The target is the ATP synthase epsilon chain from Pseudomonadota.

Target sequence: MRLRLTSLGEVLIDAEVKSVRAEDGSGAFGILPRHVDFLTALSVGVLTWHDTDNTAHHCAVRGGVLTVNDGDVAVATREGVVDDDLNHLESTVLASFRSRDEEEQKARLGGHQLGLRVAREILRYLNPGRGGLP

Starting nanobody, numbered sequentially along the chain: QVKLEESGGGLVQAGGSLRLSCAASGRTFLIVLMGWFRQTPGKERELVAAIAIGSRRRHYADSVKGRFTISRDNAKSTVYLQMNSLKPEDTAVYYCAAFDVDLTDQYWGPGTQVTVSS

The predicted pose of the binder on its target:
Amino acid sequence: MRLRLTSLGEVLIDAEVKSVRAEDGSGAFGILPRHVDFLTALSVGVLTWHDTDNTAHHCAVRGGVLTVNDGDVAVATREGVVDDDLNHLESTVLASFRSRDEEEQKARLGGHQLGLRVAREILRYLNPGRGGLP
Amino acid sequence: QVKLEESGGGLVQAGGSLRLSCAASGRTFLIVLMGWFRQTPGKERELVAAIAIGSRRRHYADSVKGRFTISRDNAKSTVYLQMNSLKPEDTAVYYCAAFDVDLTDQYWGPGTQVTVSS
Repeated sequence: MRLRLTSLGEVLIDAEVKSVRAEDGSGAFGILPRHVDFLTALSVGVLTWHDTDNTAHHCAVRGGVLTVNDGDVAVATREGVVDDDLNHLESTVLASFRSRDEEEQKARLGGHQLGLRVAREILRYLNPGRGGLP
Repeated sequence: QVKLEESGGGLVQAGGSLRLSCAASGRTFLIVLMGWFRQTPGKERELVAAIAIGSRRRHYADSVKGRFTISRDNAKSTVYLQMNSLKPEDTAVYYCAAFDVDLTDQYWGPGTQVTVSS
């Protein structure tokens, strides 16, 4: 199973993996080989994958979209930080990401809230009958 | 940072066909969702069709299912709307829209007029 993660057009992760764990508005979820096609908006959180040696790796992500097509996982995010220290990611990096999102949300009025509703409606329509999308 | 331009609109008789194009330029690697919307004077814009970049799933409004097809050309950063069996009620300004990875930034084209005569 291939995992490819991009941030602002740059490839941060491109690896063969055994599993991927991520978070969306409905909570944490896992992807294994031969997973069905899937589409979701990621929350601020830590994406975890296991390589072919079963070693865990971590990347903090600031939002984005995760897709699964034919068992391969693609992630596009605004910002990703790869670090072996999960405690640093969860305690320091995620706090920084959430603070940045709050500042950007305060600076964005009216029109950005409408755009978010439209994008969420499109995601809902693209996955009818699934309750896992925000 | 992303610019959208629609083309392919015009005047067509009922039962005819048109193909709309939406060319994206700039930082197109940021885009994760694209869709077509339409608006008639005095009414709110409505979603016509949508696609997620890298997904095989498509969505269509009930009023256009079976008549309209959305598609994408990855090499050209272009999304198309094939409009068949057109009806006078399909007359509207058609807008292309795109949404980036944070789903809060949105980009809109200037719109293209579609007019379907009886």

All structures and binding outcomes here are computed predictions, not measurements.

Versus the starting baseline, a mutant with leucine in place of Arg58 (CDR2) and glutamate in place of Val101 (CDR3) is predicted to bind worse. Arg58 only grazes the target, but Val101 rests against target Ala76, Thr77 and Arg78. No reliable pose emerges, perhaps because this snug site resists a longer, charged side chain.

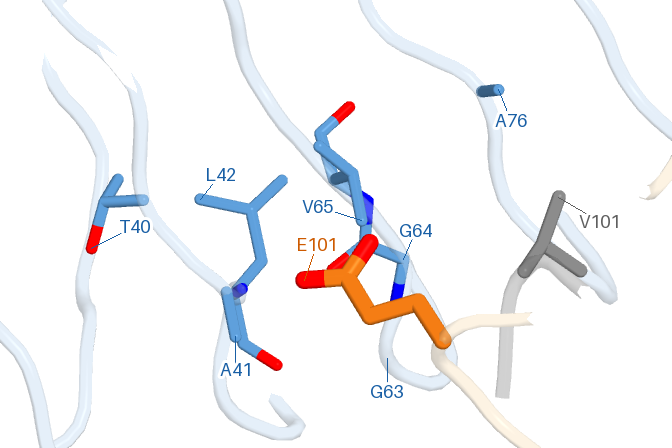
Glutamate in place of Val101, laid onto the earlier pose near target Gly64, Val65 and Ala76, with the old side chain gray, the new orange and target residues blue. Each close-up shows one of several predicted models, with close polar atoms joined by dashes; the text counts only contacts that most of the models share.

With phenylalanine in place of Leu30, isoleucine in place of Leu33 (both CDR1) and lysine in place of Arg58, the modelled complex forms less readily. Leu30 normally meets target Leu8, and Leu33 meets helix residues Ala119, Ile122 and Leu123. The mutant's placement is uncertain, which suggests that preserving chemical character without shape is not enough.

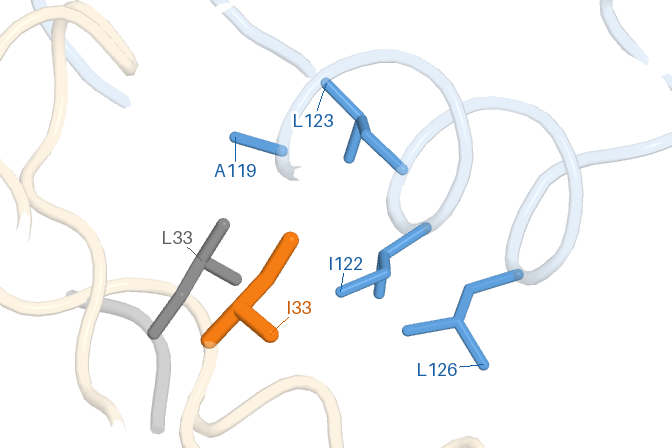
Isoleucine in place of Leu33, with target Ala119, Ile122 and Leu123.

Computationally, the binder carrying proline in place of Thr104 and glycine in place of Asp105 binds unfavorably compared with the baseline. These CDR3 residues ordinarily engage target Arg108 through a hydrogen bond and a salt bridge, while the backbone at 104 bonds to target His112. Proline lacks an amide hydrogen and glycine a charge, which may explain why no pose is convincing.

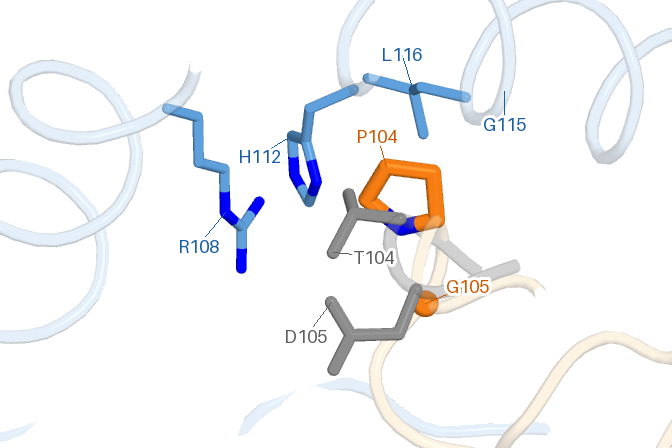
Proline and glycine in place of Thr104 and Asp105, with target Arg108 and His112.

Tyrosine in place of Phe29, glycine in place of Leu103 and asparagine in place of Asp105 give weaker predicted binding. Phe29 lies on target Leu8 and Gly9, and Leu103 on target Val65 and Ala119. The mutant gives up both a hydrophobic side chain and the charge at 105, and cannot be placed with confidence.

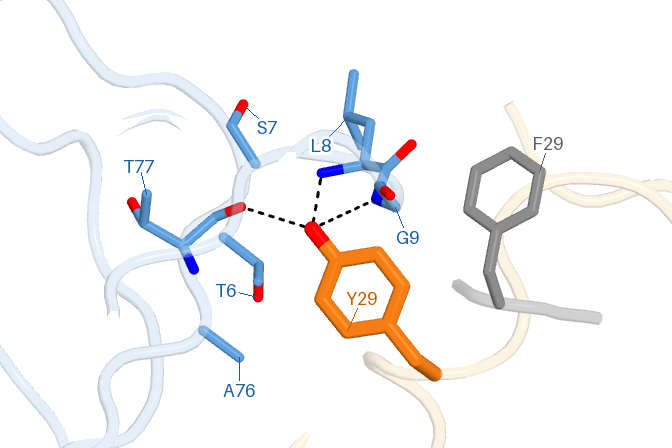
Tyrosine in place of Phe29, with target Leu8 and Gly9.

The complex is expected to form less readily with tyrosine in place of Phe29, threonine in place of Gly54 and glutamate in place of Asp102. In the baseline, Gly54 makes a backbone hydrogen bond to target Asn69, and Asp102 pairs with target Arg78 and Arg108. Glutamate keeps the charge but alters its reach, although the unresolved pose leaves the cause open.

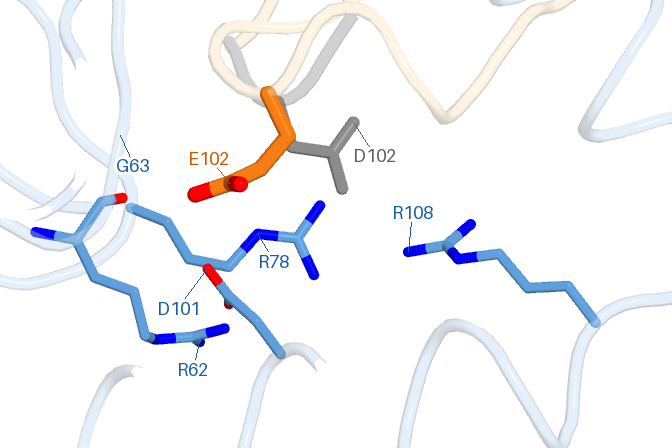
Glutamate in place of Asp102, with target Arg78 and Arg108.

A mutant with tyrosine in place of Gly54 and histidine in place of Asp102 also compares unfavorably in the calculation. Again there is no dependable pose. Removing the acid between the target's arginines is a plausible cost, but tyrosine may contribute.

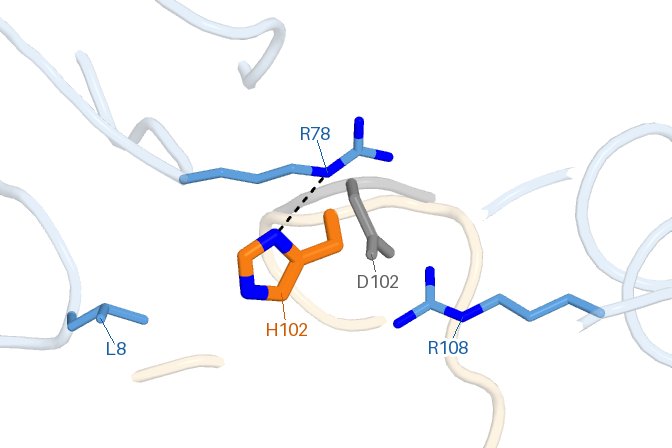
Histidine in place of Asp102, with target Arg78 and Arg108.

Versus the baseline, leucine in place of Arg57 with arginine in place of Thr104 is predicted to bind better. Position 57 moves from target Leu126 to Asp37 and Phe38. Arg104 retains the backbone bond to target His112 and forms salt bridges with target Asp101 and Glu104, despite the like charge of target Arg62 nearby. The binder's Asp100 now pairs with target Arg78, while its Asp102 loses Arg108. Either substitution could be responsible, and both enter the baseline.

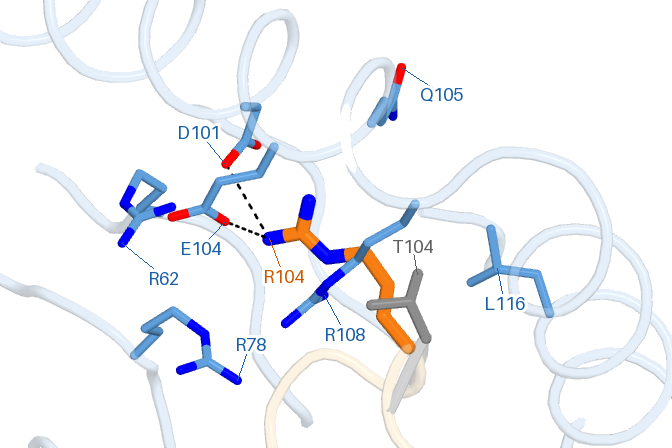
Arginine in place of Thr104, with target Arg62, Asp101 and Glu104.

With leucine in place of Phe29, alanine in place of Met34 and phenylalanine in place of Gly54, the modelled complex forms more readily. Position 29 loosens its hold on target Leu8, and 34 has no steady contact either way. Gly54 had come to merely brush target Asn69, whereas Phe54 spreads across strand residues Val65, Thr67, Ala74, Val75 and Ala76. Covering this largely nonpolar surface probably outweighs the contacts that the binder's Leu33 and Ala52 lose. All three substitutions are kept.

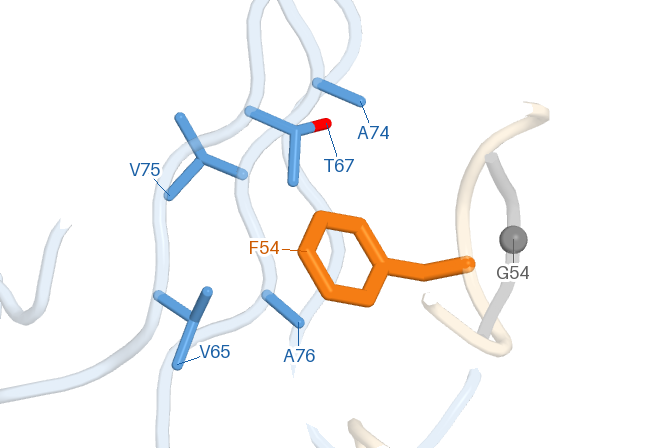
Phenylalanine in place of Gly54, with the old binder laid onto the new pose beside target Val65, Thr67 and Ala74 to Ala76.

Computationally, glycine in place of Arg56 with alanine in place of Gln106 binds favorably and becomes the baseline. Arg56 had only marginal contacts, Gln106 lay on target Leu114, and their replacements scarcely reach the target. Trimming may let neighbors settle: the binder's Ser55 gains a backbone bond to target Asn69, and its framework Phe37 and Trp108 meet target Ile122 and Val118, respectively.

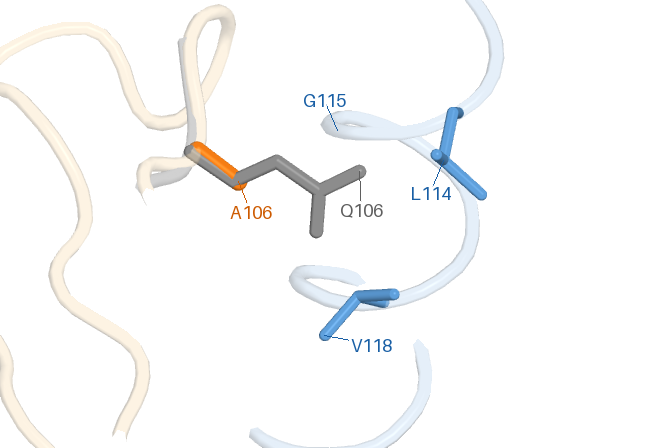
Alanine in place of Gln106, with target Leu114, Gly115 and Val118.

Isoleucine in place of Leu30 with glutamate in place of Asp105 is predicted to bind about as well as the baseline, which stays. Ile30 has less contact with target Leu8, while Glu105 exchanges the salt bridge to target Arg108 for a hydrogen bond and packing with His112.

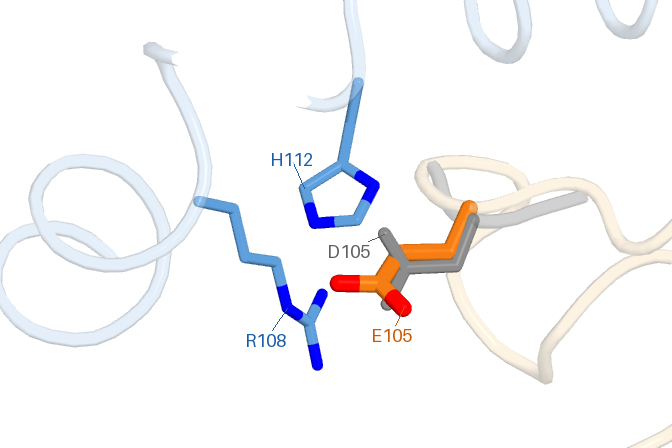
Glutamate in place of Asp105, with target Arg108 and His112.

With threonine in place of Val101 and tryptophan in place of Arg104, the complex is expected to form less readily. Thr101 loses target Ala76. Trp104 lies along target Gln105, Arg108 and His112 but forfeits the salt bridge to Asp101. The added aromatic surface apparently fails to repay these losses.

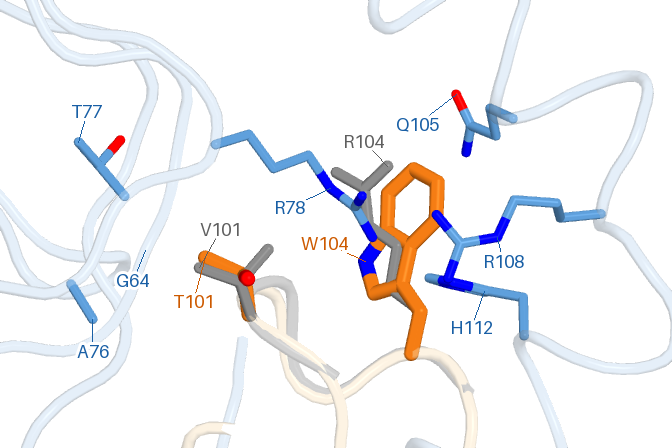
Tryptophan and threonine in place of Arg104 and Val101, with target Ala76, Arg78, Gln105 and Arg108.

In the calculation, glycine in place of Leu57 with methionine in place of Leu103 binds far less favorably. Leu57 by now covers target Asp37, Leu39, Thr67 and Asn69, and Leu103 spans target Val65 and Leu123. Removing one anchor while making the other more flexible may be why no credible pose remains.

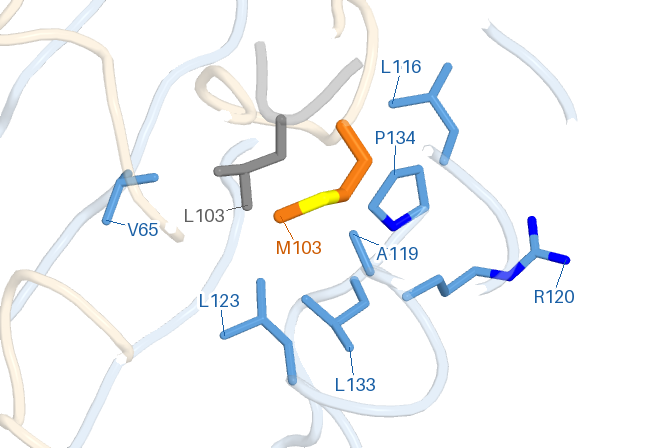
Methionine in place of Leu103, with target Val65, Ala119 and Leu123.

Versus the baseline, tyrosine in place of Leu103 with threonine in place of Arg104 is predicted to bind far worse. Tyr103 adds contacts with target Ala41 and Ala119, and Thr104 hydrogen-bonds to target Arg108 and His112 but lacks the salt bridge to Asp101. The contacts hardly explain so large a drop, though a bulky, polar ring may fit poorly between strand and helix.

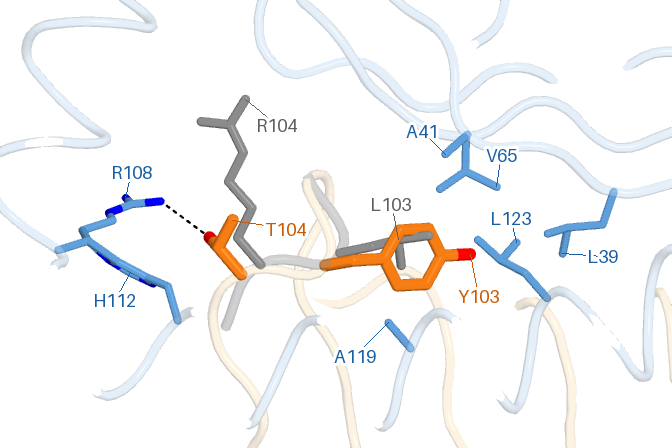
Tyrosine and threonine in place of Leu103 and Arg104, with target Val65, Arg108, His112 and Leu123.

With threonine in place of Leu29 and leucine in place of Phe54, the modelled complex forms less readily. Position 29 stays peripheral. Leu54 reaches only target Thr6 and Ala74, and several binder contacts along the target helix rearrange. Losing the ring's broad coverage seems the likelier cause.

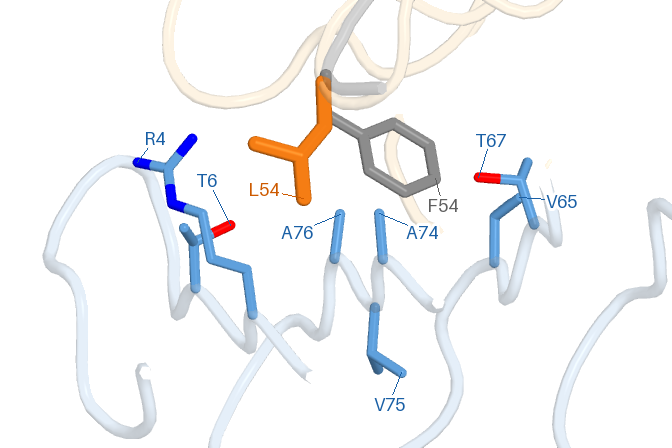
Leucine in place of Phe54, with target Thr6, Val65, Thr67 and Ala74.

Computationally, the binder carrying leucine in place of Ile53, tryptophan in place of Leu57 and glutamate in place of Asp105 binds favorably and becomes the baseline. Position 53 makes no steady contact, Glu105 leans on target Arg108 without the salt bridge, and the binder's Ser55 loses its bond to target Asn69. Trp57 links target Phe38, Leu39 and Thr67 with Leu126 on the helix. Since Glu105 appeared earlier in a neutral mutant, the large indole is the likeliest contributor.

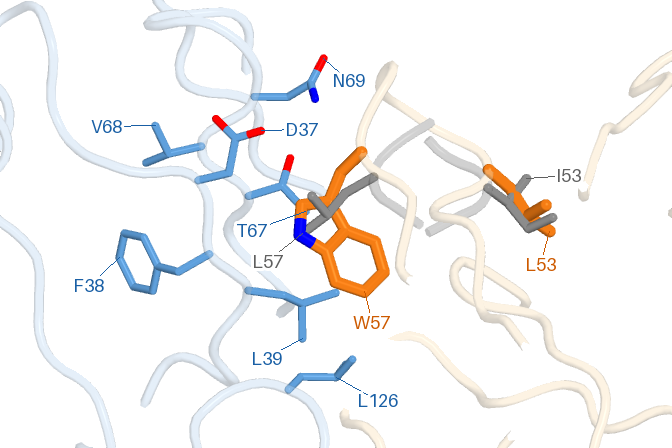
Tryptophan and leucine in place of Leu57 and Ile53, with target Phe38, Leu39, Thr67 and Leu126.

The complex is expected to form less readily with isoleucine in place of Leu30, asparagine in place of Phe54 and phenylalanine in place of Trp57. Ile30 only skims the target, and Phe57 retains the tryptophan's partners while adding target Asp37 and Asn69. Polar Asn54, however, keeps only target Ala76, again suggesting that this surface prefers a nonpolar ring.

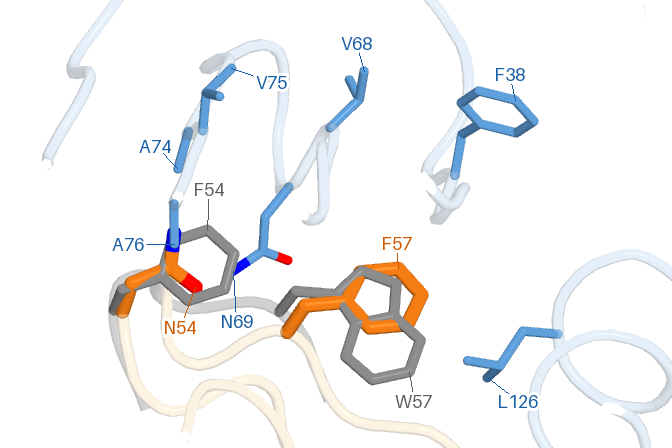
Phenylalanine and asparagine in place of Trp57 and Phe54, with target Phe38, Ala74 to Ala76 and Leu126.

The best design is therefore the baseline with Phe54 and Trp57, predicted to bind far better than the starting nanobody, with a confidently modelled interface.

Its sequence: QVKLEESGGGLVQAGGSLRLSCAASGRTLLIVLAGWFRQTPGKERELVAAIALFSGWRHYADSVKGRFTISRDNAKSTVYLQMNSLKPEDTAVYYCAAFDVDLREAYWGPGTQVTVSS

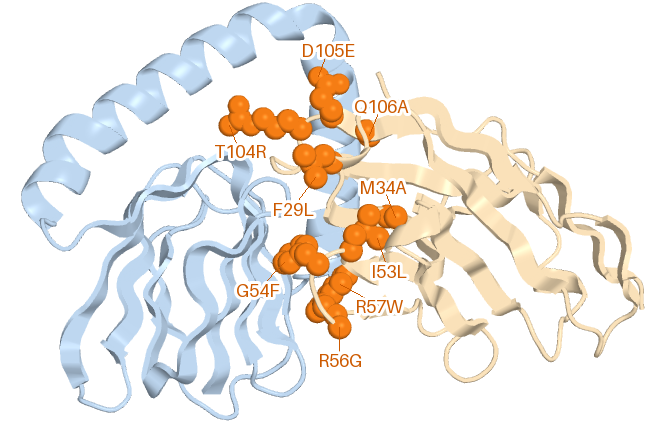
The final complex, with the target pale blue, the binder pale orange and side chains that differ from the start as orange spheres.

The predictions favor a binder that covers the target's strands and adjoining helix with well-fitted hydrophobic groups. In CDR2, this means phenylalanine at 54 over target Val65, Thr67 and Ala74 to Ala76, and a large nonpolar residue at 57, with tryptophan reaching target Phe38, Leu39 and Leu126. In CDR3, Val101 fits against target Ala76 to Arg78, Leu103 sits between target Val65 and Leu123, and Phe99 covers target Val118 and Ile122.

Beside this core, they favor aspartates at binder positions 100 and 102, facing target Arg78 and Arg108. Arginine is preferred at 104, although it ends up hydrogen-bonded to target Gln105, so its salt bridges may not be the reason. Small residues suit binder positions 56 and 106, and either acid serves at 105.

The changes to avoid are polar residues at 101, replacement of Asp102 or Leu103, a smaller or polar substitute for Phe54, and glycine at 57. Because every mutant combines substitutions, these preferences remain inferences, and a longer list of contacts does not by itself mean better predicted binding.